# Editing an antibody Fv against a Mycobacteriales HMA domain-containing protein

Target sequence (residues named without a prefix): MSTKNYQVEGLTCENGAASVEDEISIVPGAQGVDIDVENGRIAVTGEGFSDDDIIKAVELAGCKVIPN

Starting Fv (heavy chain H: and light chain L:, each numbered sequentially): VH: EVQLVESGAEVKKPGSSVKVSCKASGYDFTIYMIHWVRQAPGQGLEWMGGIILLFDTAYYAQKFQGRVTITADESTSTAYMELSSLRSEDTAVYYCARARPSHPRTMEVWGQGTTVTVSS VL: QSALTQPASVSGSLGQSVTISCTGTSSDIGRYGFVSWYQQHPGKAPNLMIYETNRASGVSNRFSGSKSGNTASLTISGLQAEDEADYYCSSRNINELGVFGGGTKLTVL

In silico complex, binder last:
């Protein structure tokens, strides 16, 4: 079980956050997500999920992961 | 125009299997969830499972775990649902449905339904 | 896991309003905000009407959805004859991405 943090653009309202949460919930290996709208950050907890799948899920929700 | 077209009606014997197809058009087939839902005569809707190729993953309702297999073929934009060990209570209309963008649990675009009849 | 409970039937007269309830638990509706509503006319595939509190594309503003605690509600105002149909709520639970209520038959008098 591990947690990874992602900086995300477009989390400025609850609708964006809800869509991100919903899309991440169908990523294989993702078991939980904590969303910090104020700081534009998400924390994904799980085992076996990939950065690429999280990036894709966030984009499907209409948001964007900001590269490191 | 987004469309889902299902395969034709099937009549099956108990103990056999059925495989229903769902051909998608009008959108990027890989990025949205395809759900499978059935409805027995006079009964309500029952979620069976779904698939999303973007994550190469299928999900199943606990009731059908072990009897249902959901697959998809990107090259033909076609999803499949196979139900094995058929019983008379599996007689139903089987629908495929695509999720609304950003809302993977929704069932926005529906196929026309495939009637599967299980009888001796 | 818990089933979503809907009344088996409701009725209303032309021009009136009706509300269809969908009651789950703190493990589904009360935990998740992902409730959707479907209309189904006889012999036809279901049609998405409401997702969360949003109307699906092309759905009349006579249809609205709300949620309070473990109960989601679909309200149909200004009832018309074509509103006579079966209505299903859907949500998720901990173990499954989708679960349907038992359905409600709306009769327009």
């Amino acid at each position: 079980m591990s947690t990874k943090n992602y900086q995300v653009e477009g989390l400025t309202c609850e609708n964006g956050a809800a869509s991100v949460e919903d899309e991440i919930s169908i990523v294989p290996g993702a078991q939980g997500v904590d969303i910090d709208v104020e700081n534009g950050r998400i924390a994904v907890t799980g085992e076996g999920f990939s950065d690429d799948d999280i990036i894709k899920a966030v984009e499907l929700a209409g948001c964007k992961v900001i590269p490191n | 125009e987004v469309q889902l077209v299902e395969s034709g009606a099937e009549v099956k014997k108990p103990g056999s299997s059925v495989k229903v197809s769902c051909k998608a058009s009008g959108y990027d087939f890989t990025i949205y969830m395809i759900h499978w839902v059935r409805q027995a005569p006079g009964q309500g809707l029952e979620w069976m499972g779904g698939i999303i190729l973007l994550f190469d993953t299928a999900y199943y309702a606990q009731k059908f775990q072990g009897r249902v297999t959901i697959t998809a073929d990107e090259s033909t934009s076609t999803a499949y649902m196979e139900l094995s060990s058929l019983r008379s209570e599996d007689t139903a209309v089987y629908y495929c449905a695509r999720a609304r963008p950003s809302h993977p649990r929704t069932m926005e675009v529906w196929g026309q339904g495939t009637t599967v009849t299980v009888s001796s | 896991q818990s089933a979503l409970t809907q009344p088996a039937s409701v009725s209303g007269s032309l021009g009136q309003s009706v509300t269809i309830s969908c009651t789950g638990t703190s493990s589904d509706i009360g935990r998740y905000g992902f409730v959707s509503w479907y209309q189904q006319h006889p012999g036809k595939a279901p049609n998405l009407m409401i997702y969360e509190t949003n109307r699906a594309s092309g759905v009349s503003n006579r249809f609205s959805g709300s949620k309070s605690g473990n109960t989601a509600s679909l309200t149909i105002s200004g009832l018309q004859a074509e509103d006579e149909a079966d209505y299903y709520c859907s949500s998720r639970n901990i173990n499954e991405l989708g679960v349907f209520g038992g359905g409600t038959k709306l009769t327009v008098l």

The structures and binding effects described here may be plausible, but all were computed and none was measured.

## Step 1: H:F55L and H:S102W

In the starting design, H:Phe55 of CDR-H2 lay against the target's Ile26, Val27, Pro28, Asp53 and Ala57, while H:Ser102 of CDR-H3 hydrogen-bonded to the Leu60 backbone. The variant was a much poorer predicted binder. It could not be placed reliably, so no contacts explained the result.

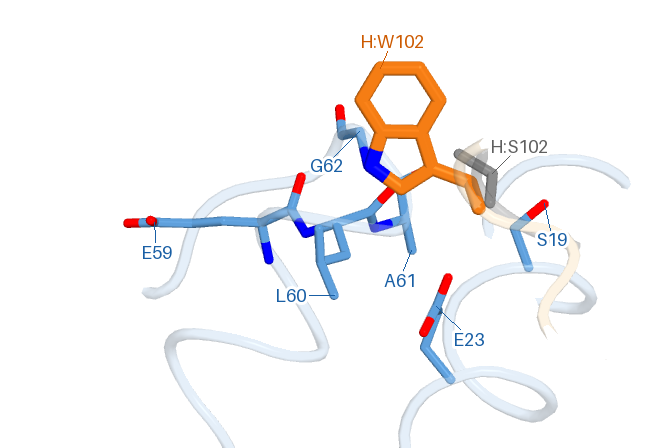
H:S102W laid onto the earlier pose near Glu23, Leu60 and Ala61, with the old side chain gray, the new one orange and target residues blue. In every panel, a dashed line is a polar contact in that particular model; some don't hold up in repeat predictions, and the text doesn't count them.

## Step 2: H:A99G and L:I94S

Neither H:Ala99 in CDR-H3 nor L:Ile94 in CDR-L3 touched the target consistently. Predicted binding was essentially unchanged, and the starting design remained the current lead. The smaller replacements also made no lasting contact, which probably explained their tolerance, although L:Arg92 now met Ser25.

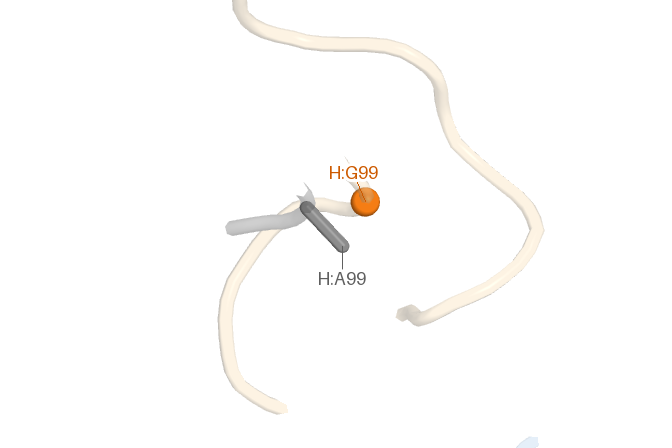
H:A99G, with no target residue near enough to draw.

## Step 3: H:F55M and H:S102F

These edits replaced the H:Phe55 ring on the Ile26 patch and H:Ser102 beside Leu60. The calculation disfavored the pair. The Fv adopted a different pose, with H:Met55 against Glu59, Cys63 and Lys64, and H:Phe102 against Glu14 and Asn15. Losing one ring or adding the other may have upset the original fit.

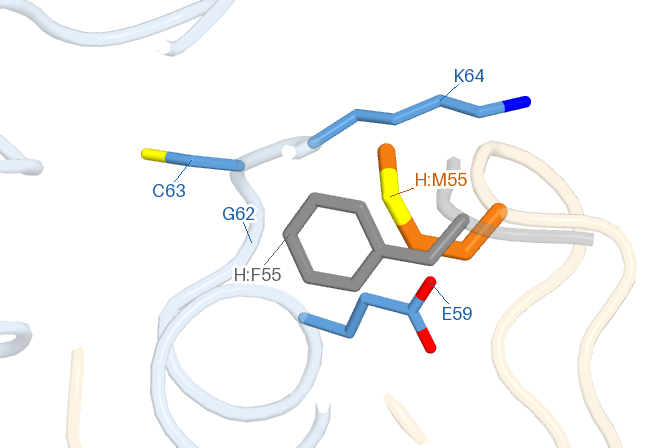
H:F55M near Glu59, Cys63 and Lys64, with the old binder laid onto the new pose.

## Step 4: H:I31T and H:Y59F

H:Ile31 in CDR-H1 rested on Leu60, and H:Tyr59 in CDR-H2 leaned on Ile26 while hydrogen-bonding to its backbone. The calculation was about indifferent, and the edits were not kept. H:Thr31 only grazed Leu60, and H:Phe59 stayed on Ile26 without the hydrogen bond, suggesting that the hydroxyl was dispensable here.

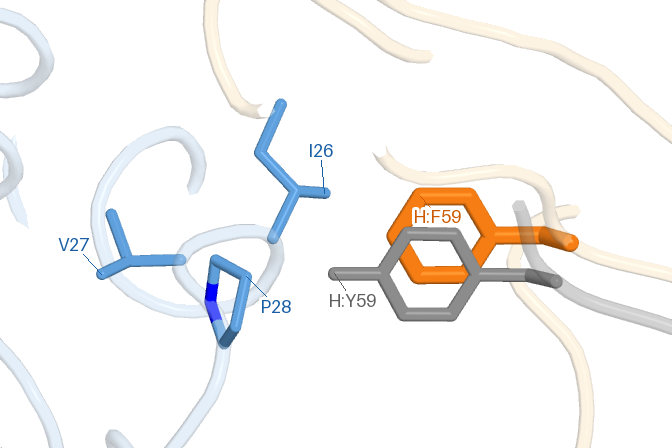
H:Y59F beside Ile26, Val27 and Pro28.

## Step 5: H:I52R and H:R105G

H:Ile52 in CDR-H2 touched Ile26. H:Arg105 in CDR-H3 lay along Asp22, formed a salt bridge with it and hydrogen-bonded to Ser25. Replacing both was predicted to weaken binding. H:Arg52 retained Ile26 and paired with Glu23, and L:Arg92 paired with Asp22, but H:Gly105 scarcely reached Asp22 and H:Ile31 left Leu60. The new salt bridges apparently failed to repay those losses.

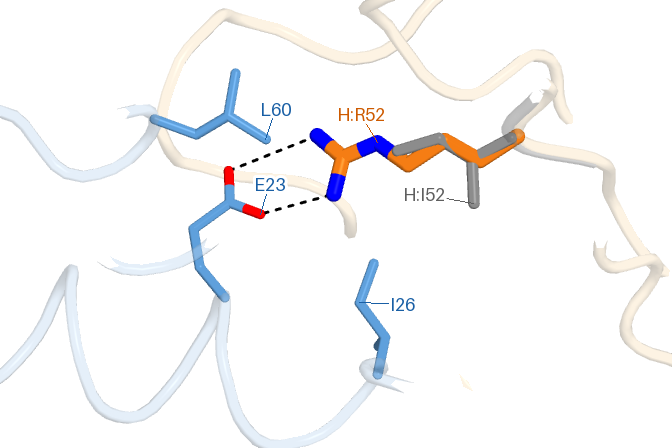
H:I52R with Glu23, Ile26 and Leu60.

## Step 6: H:R105G and L:F34Y

H:Arg105, the partner of Asp22 and Ser25, was now edited alongside L:Phe34 of CDR-L1, which also touched Asp22. The result was a comparable predicted binder, and the current lead stood. In a shifted pose, H:Gly105 had no persistent contact and L:Tyr34 remained on Asp22. Either the arginine was expendable in this setting or the tyrosine compensated.

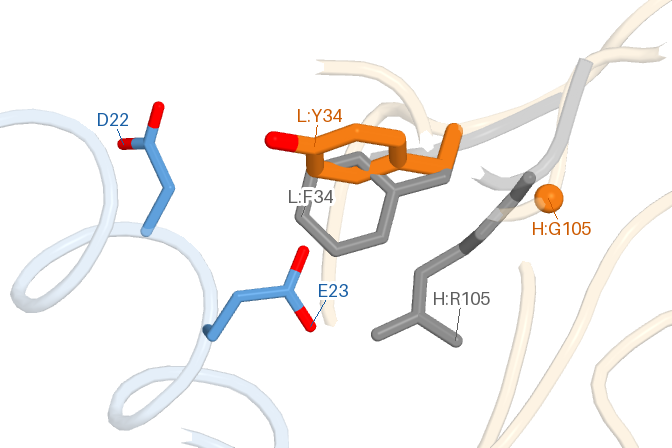
H:R105G and L:F34Y near Asp22 and Glu23, with the old binder laid onto the new pose.

## Step 7: H:Y59F and H:S102I

H:Tyr59 and H:Ser102 hydrogen-bonded to the target backbone at Ile26 and Leu60, respectively. The edits gave a poorer predicted binder. Both bonds vanished, leaving H:Phe59 against Ile26 and H:Ile102 against Leu60 and Ala61. Since H:Y59F had been tolerated in step 4, the branched isoleucine was the likelier cause.

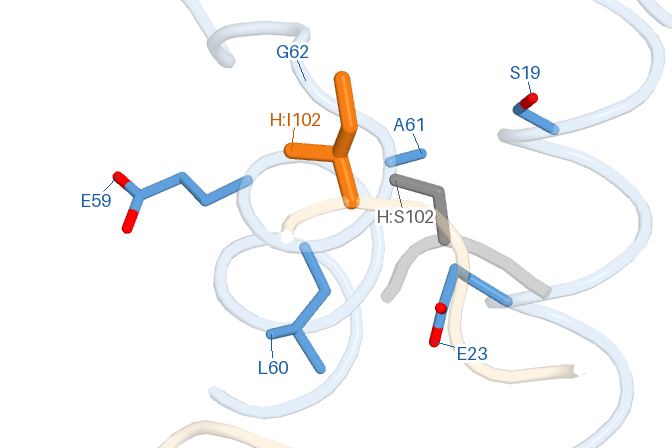
H:S102I near Glu23, Leu60 and Ala61.

## Step 8: H:S102G and H:H103R

H:Ser102 bonded to the Leu60 backbone, while its CDR-H3 neighbor H:His103 only brushed Ser19, Asp22 and Glu23. The pair was predicted to strengthen binding, and this variant became the current lead. The H:Gly102 backbone now hydrogen-bonded to Glu23 and H:Arg103 to Ser19, while H:Arg105 lost its packing against Asp22 but kept the salt bridge. Glycine may have let the loop settle against this acidic helix, whose charge would also suit arginine, but the two contributions were not separated.

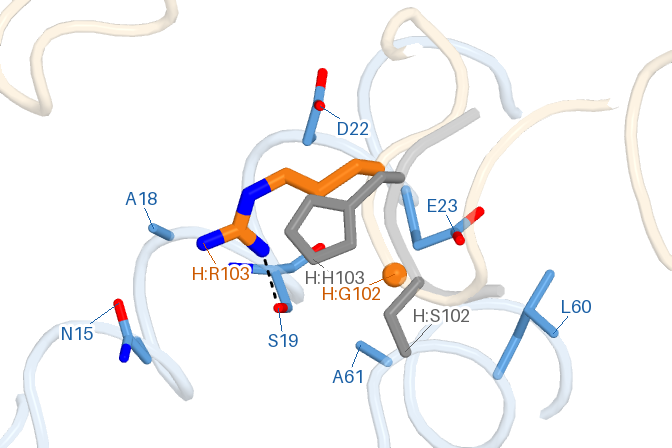
H:S102G and H:H103R with Ser19, Asp22, Glu23 and Leu60.

## Step 9: H:F55Y and L:F34Y

In the current lead, H:Phe55 covered Ile26, Val27, Pro28, Asp53 and Ala57, and L:Phe34 touched Ala18 and Asp22. Adding a hydroxyl to each ring was favored by the calculation, and both edits were carried forward. H:Tyr55 kept its partners except Ala57. L:Tyr34 lay against Glu21 and Asp22 and hydrogen-bonded to Glu21, and the H:Gly102 backbone gained a bond to Ser19. These bonds to the helix plausibly helped, though neither edit was tested alone.

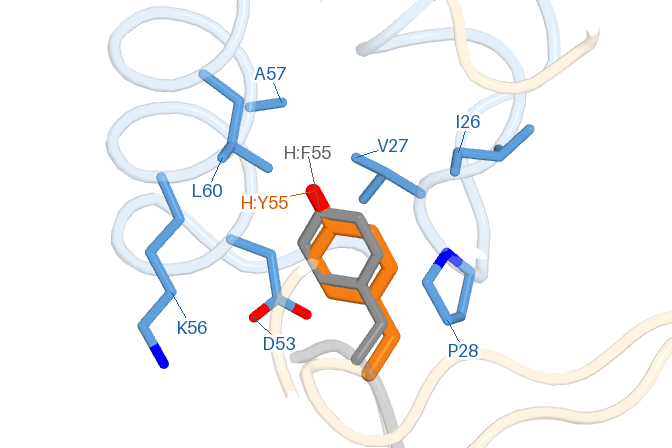
H:F55Y among Ile26, Val27, Pro28, Asp53 and Ala57.

## Step 10: H:Y55N and L:Y34D

Small polar residues replaced H:Tyr55 on the Ile26 patch and L:Tyr34 on Glu21 and Asp22. Binding was predicted to weaken greatly. No dependable pose emerged, leaving only a chemical guess: both aromatic surfaces were gone, and aspartate could have repelled the acidic helix.

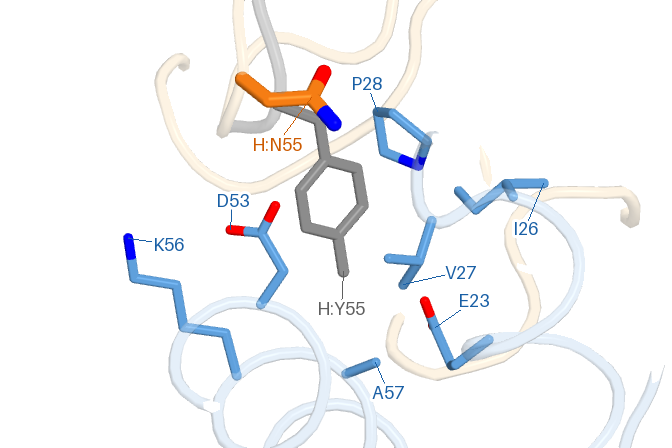
H:Y55N laid onto the earlier pose near Ile26, Pro28 and Asp53.

## Step 11: H:Y55F and H:G102S

H:Tyr55 touched Ile26, Val27, Pro28 and Asp53, and the H:Gly102 backbone bonded to Ser19 and Glu23. Restoring the starting residues was strongly disfavored by the calculation. H:Phe55 kept the same partners, whereas H:Ser102 lost both bonds and rested on Ala61. That contrast pointed to the loss of glycine as the probable main cost.

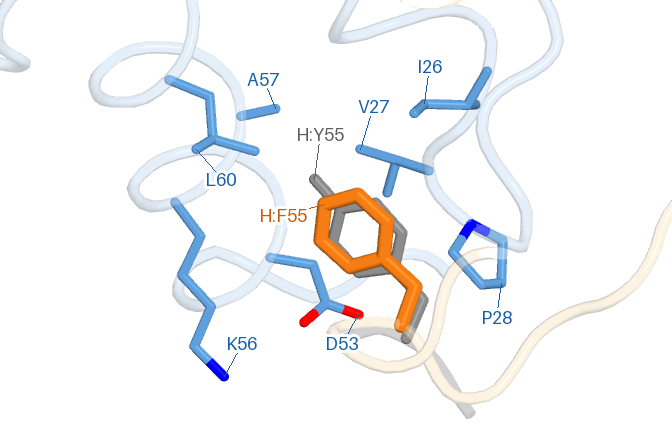
H:Y55F beside Ile26, Val27, Pro28 and Asp53.

## Step 12: H:Y55V and H:P101L

H:Tyr55 spanned the Ile26 patch, while H:Pro101 in CDR-H3 only skimmed Glu23. This variant was a far poorer predicted binder. It docked differently, with H:Val55 on Glu59 and Lys64, and H:Leu101 on Leu60 and Gly62. Valine was perhaps too small for the patch, and removing proline may have loosened the loop.

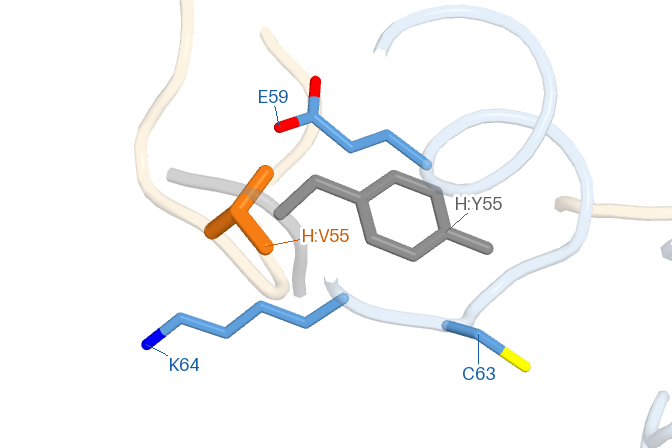
H:Y55V near Glu59, Cys63 and Lys64, with the old binder laid onto the new pose.

## Step 13: H:R105G and L:R92A

H:Arg105 engaged Asp22 and Ser25, and L:Arg92 in CDR-L3 lightly touched Ser25. Removing both was predicted to weaken binding. Neither replacement held a contact, and L:Tyr34 lost Glu21. Given the neutral step 6, the cost may have come from shedding two positive charges near an acidic surface, or from a greater reliance on H:Arg105 in the current lead.

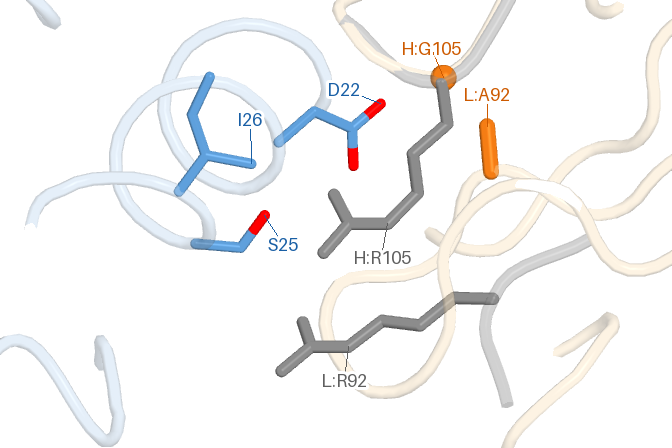
H:R105G and L:R92A with Asp22, Ser25 and Ile26.

## Step 14: H:P101F and H:P104H

H:Pro101 grazed Glu23, whereas H:Pro104 nestled against Asp22, Glu23 and Ile26. The calculation heavily disfavored replacing them. H:Phe101 reached Leu60, and H:His104 touched Asp22 and Ile26 with a backbone hydrogen bond to Asp22. However, the bonds from H:Gly102 to Ser19, H:Arg105 to Ser25 and L:Tyr34 to Glu21 disappeared, suggesting that one or both prolines had kept the interface aligned.

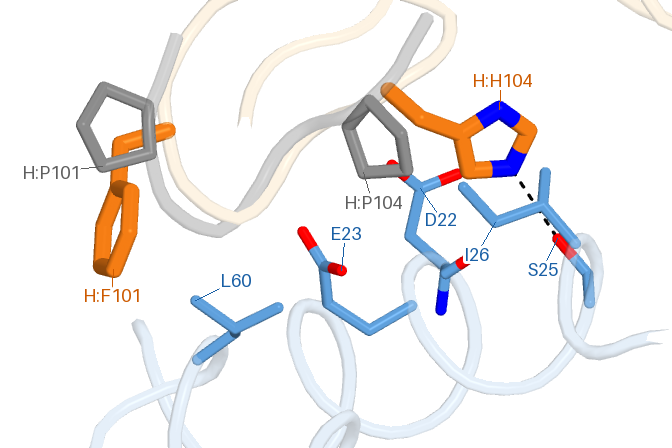
H:P104H and H:P101F with Asp22, Glu23, Ile26 and Leu60.

## Step 15: H:I31S and H:P104K

H:Ile31 met Leu60, and H:Pro104 sat on Asp22, Glu23 and Ile26. A much poorer predicted binder resulted. The pose changed, and neither new residue stayed in contact. Lysine's charge, however well matched to nearby acids, seemingly could not make up for the lost nonpolar packing.

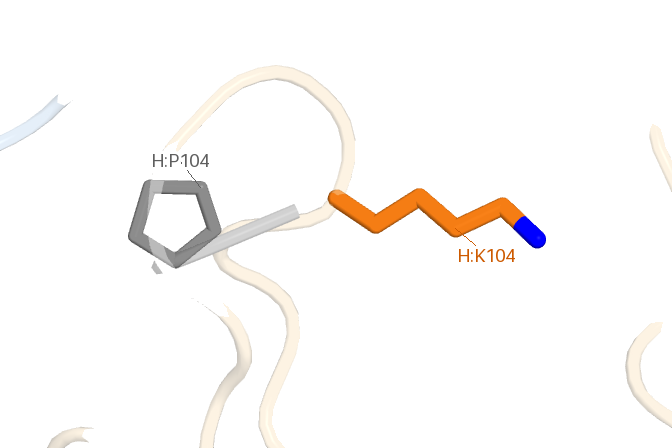
H:P104K, with the old binder laid onto the new pose and no target residue near enough to draw.

## Step 16: H:G102V and H:P104H

H:Gly102 bonded to Ser19 and Glu23, on the helix where H:Pro104 rested. The edits were predicted to weaken binding sharply. In a shifted pose, H:Val102 touched Ser19 without either bond, and H:His104 hardly reached Asp22. H:Ile31 left Leu60, and the bonds to Ser25 and Glu21 broke. Larger side chains probably kept the loop from seating closely.

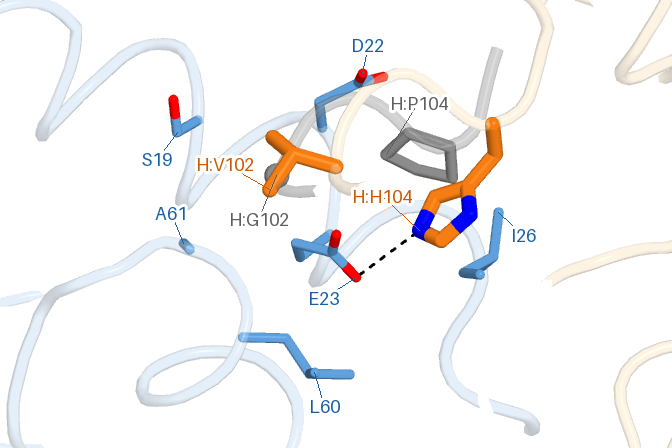
H:G102V and H:P104H near Ser19, Asp22, Glu23 and Ile26.

## Step 17: H:Y59L and L:N54V

H:Tyr59 held Ile26 through packing and a hydrogen bond, while L:Asn54 in CDR-L2 just brushed Asn15. The pair was disfavored by the calculation. H:Leu59 kept only the packing, and L:Val54 made no lasting contact. H:Ile52 gained Ile26 and H:Tyr55 gained Ala57, but L:Tyr34 lost Glu21. That loss, or the missing ring at H:59, may have outweighed the gains.

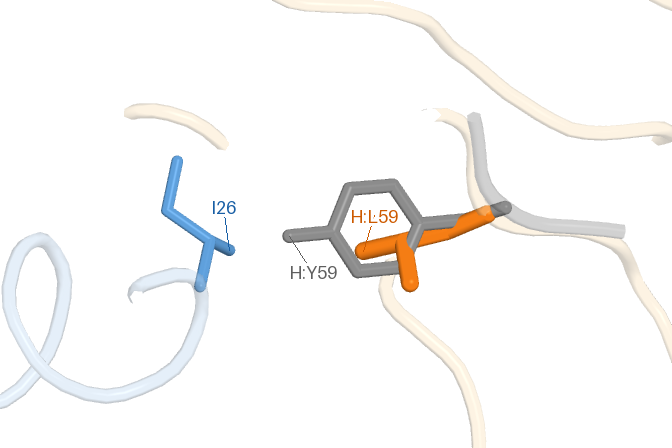
H:Y59L beside Ile26.

## The final design: H:F55Y, H:S102G, H:H103R and L:F34Y

The best design came from step 9 and included the edits of step 8. It was a far better predicted binder than the start, with moderate confidence in its modelled interface.

Final sequence: VH: EVQLVESGAEVKKPGSSVKVSCKASGYDFTIYMIHWVRQAPGQGLEWMGGIILLYDTAYYAQKFQGRVTITADESTSTAYMELSSLRSEDTAVYYCARARPGRPRTMEVWGQGTTVTVSS VL: QSALTQPASVSGSLGQSVTISCTGTSSDIGRYGYVSWYQQHPGKAPNLMIYETNRASGVSNRFSGSKSGNTASLTISGLQAEDEADYYCSSRNINELGVFGGGTKLTVL

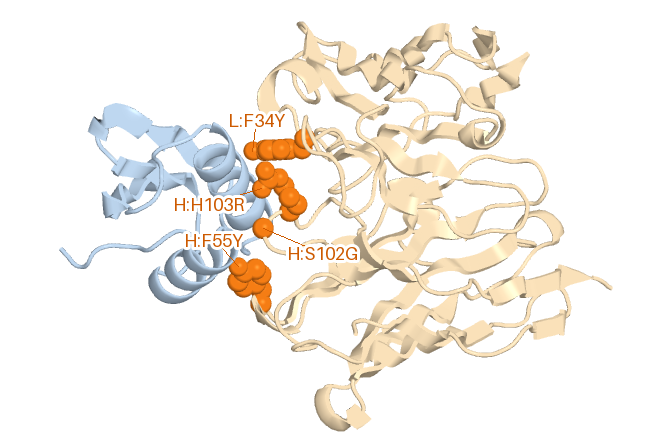
The final complex, with the target pale blue, the binder pale orange and side chains that differ from the start as orange spheres.

## What this target wanted from a binder

Around Ile26, Val27 and Pro28, the predictions favored aromatic rings at H:55 and H:59, supported by H:Met33, H:Thr57 and L:Leu97. H:Leu54 and H:Ile31 extended the interface to Lys56 and Leu60.

Along the acidic helix from Ser19 to Ser25, they favored a compact loop with hydrogen-bond donors and positive charge around it: glycine at H:102, arginine at H:103, proline at H:104 and tyrosine at L:34. The case for arginine at H:105 depended on context.

The calculations disfavored every variant with a nonaromatic H:55, a bulky H:102, an acidic L:34 or a replacement for H:Pro101 or H:Pro104. Because edits came in pairs, these were inferred cautions, but together they favored preserving the aromatic cover and the close fit of CDR-H3 over adding bulk to reach new contacts.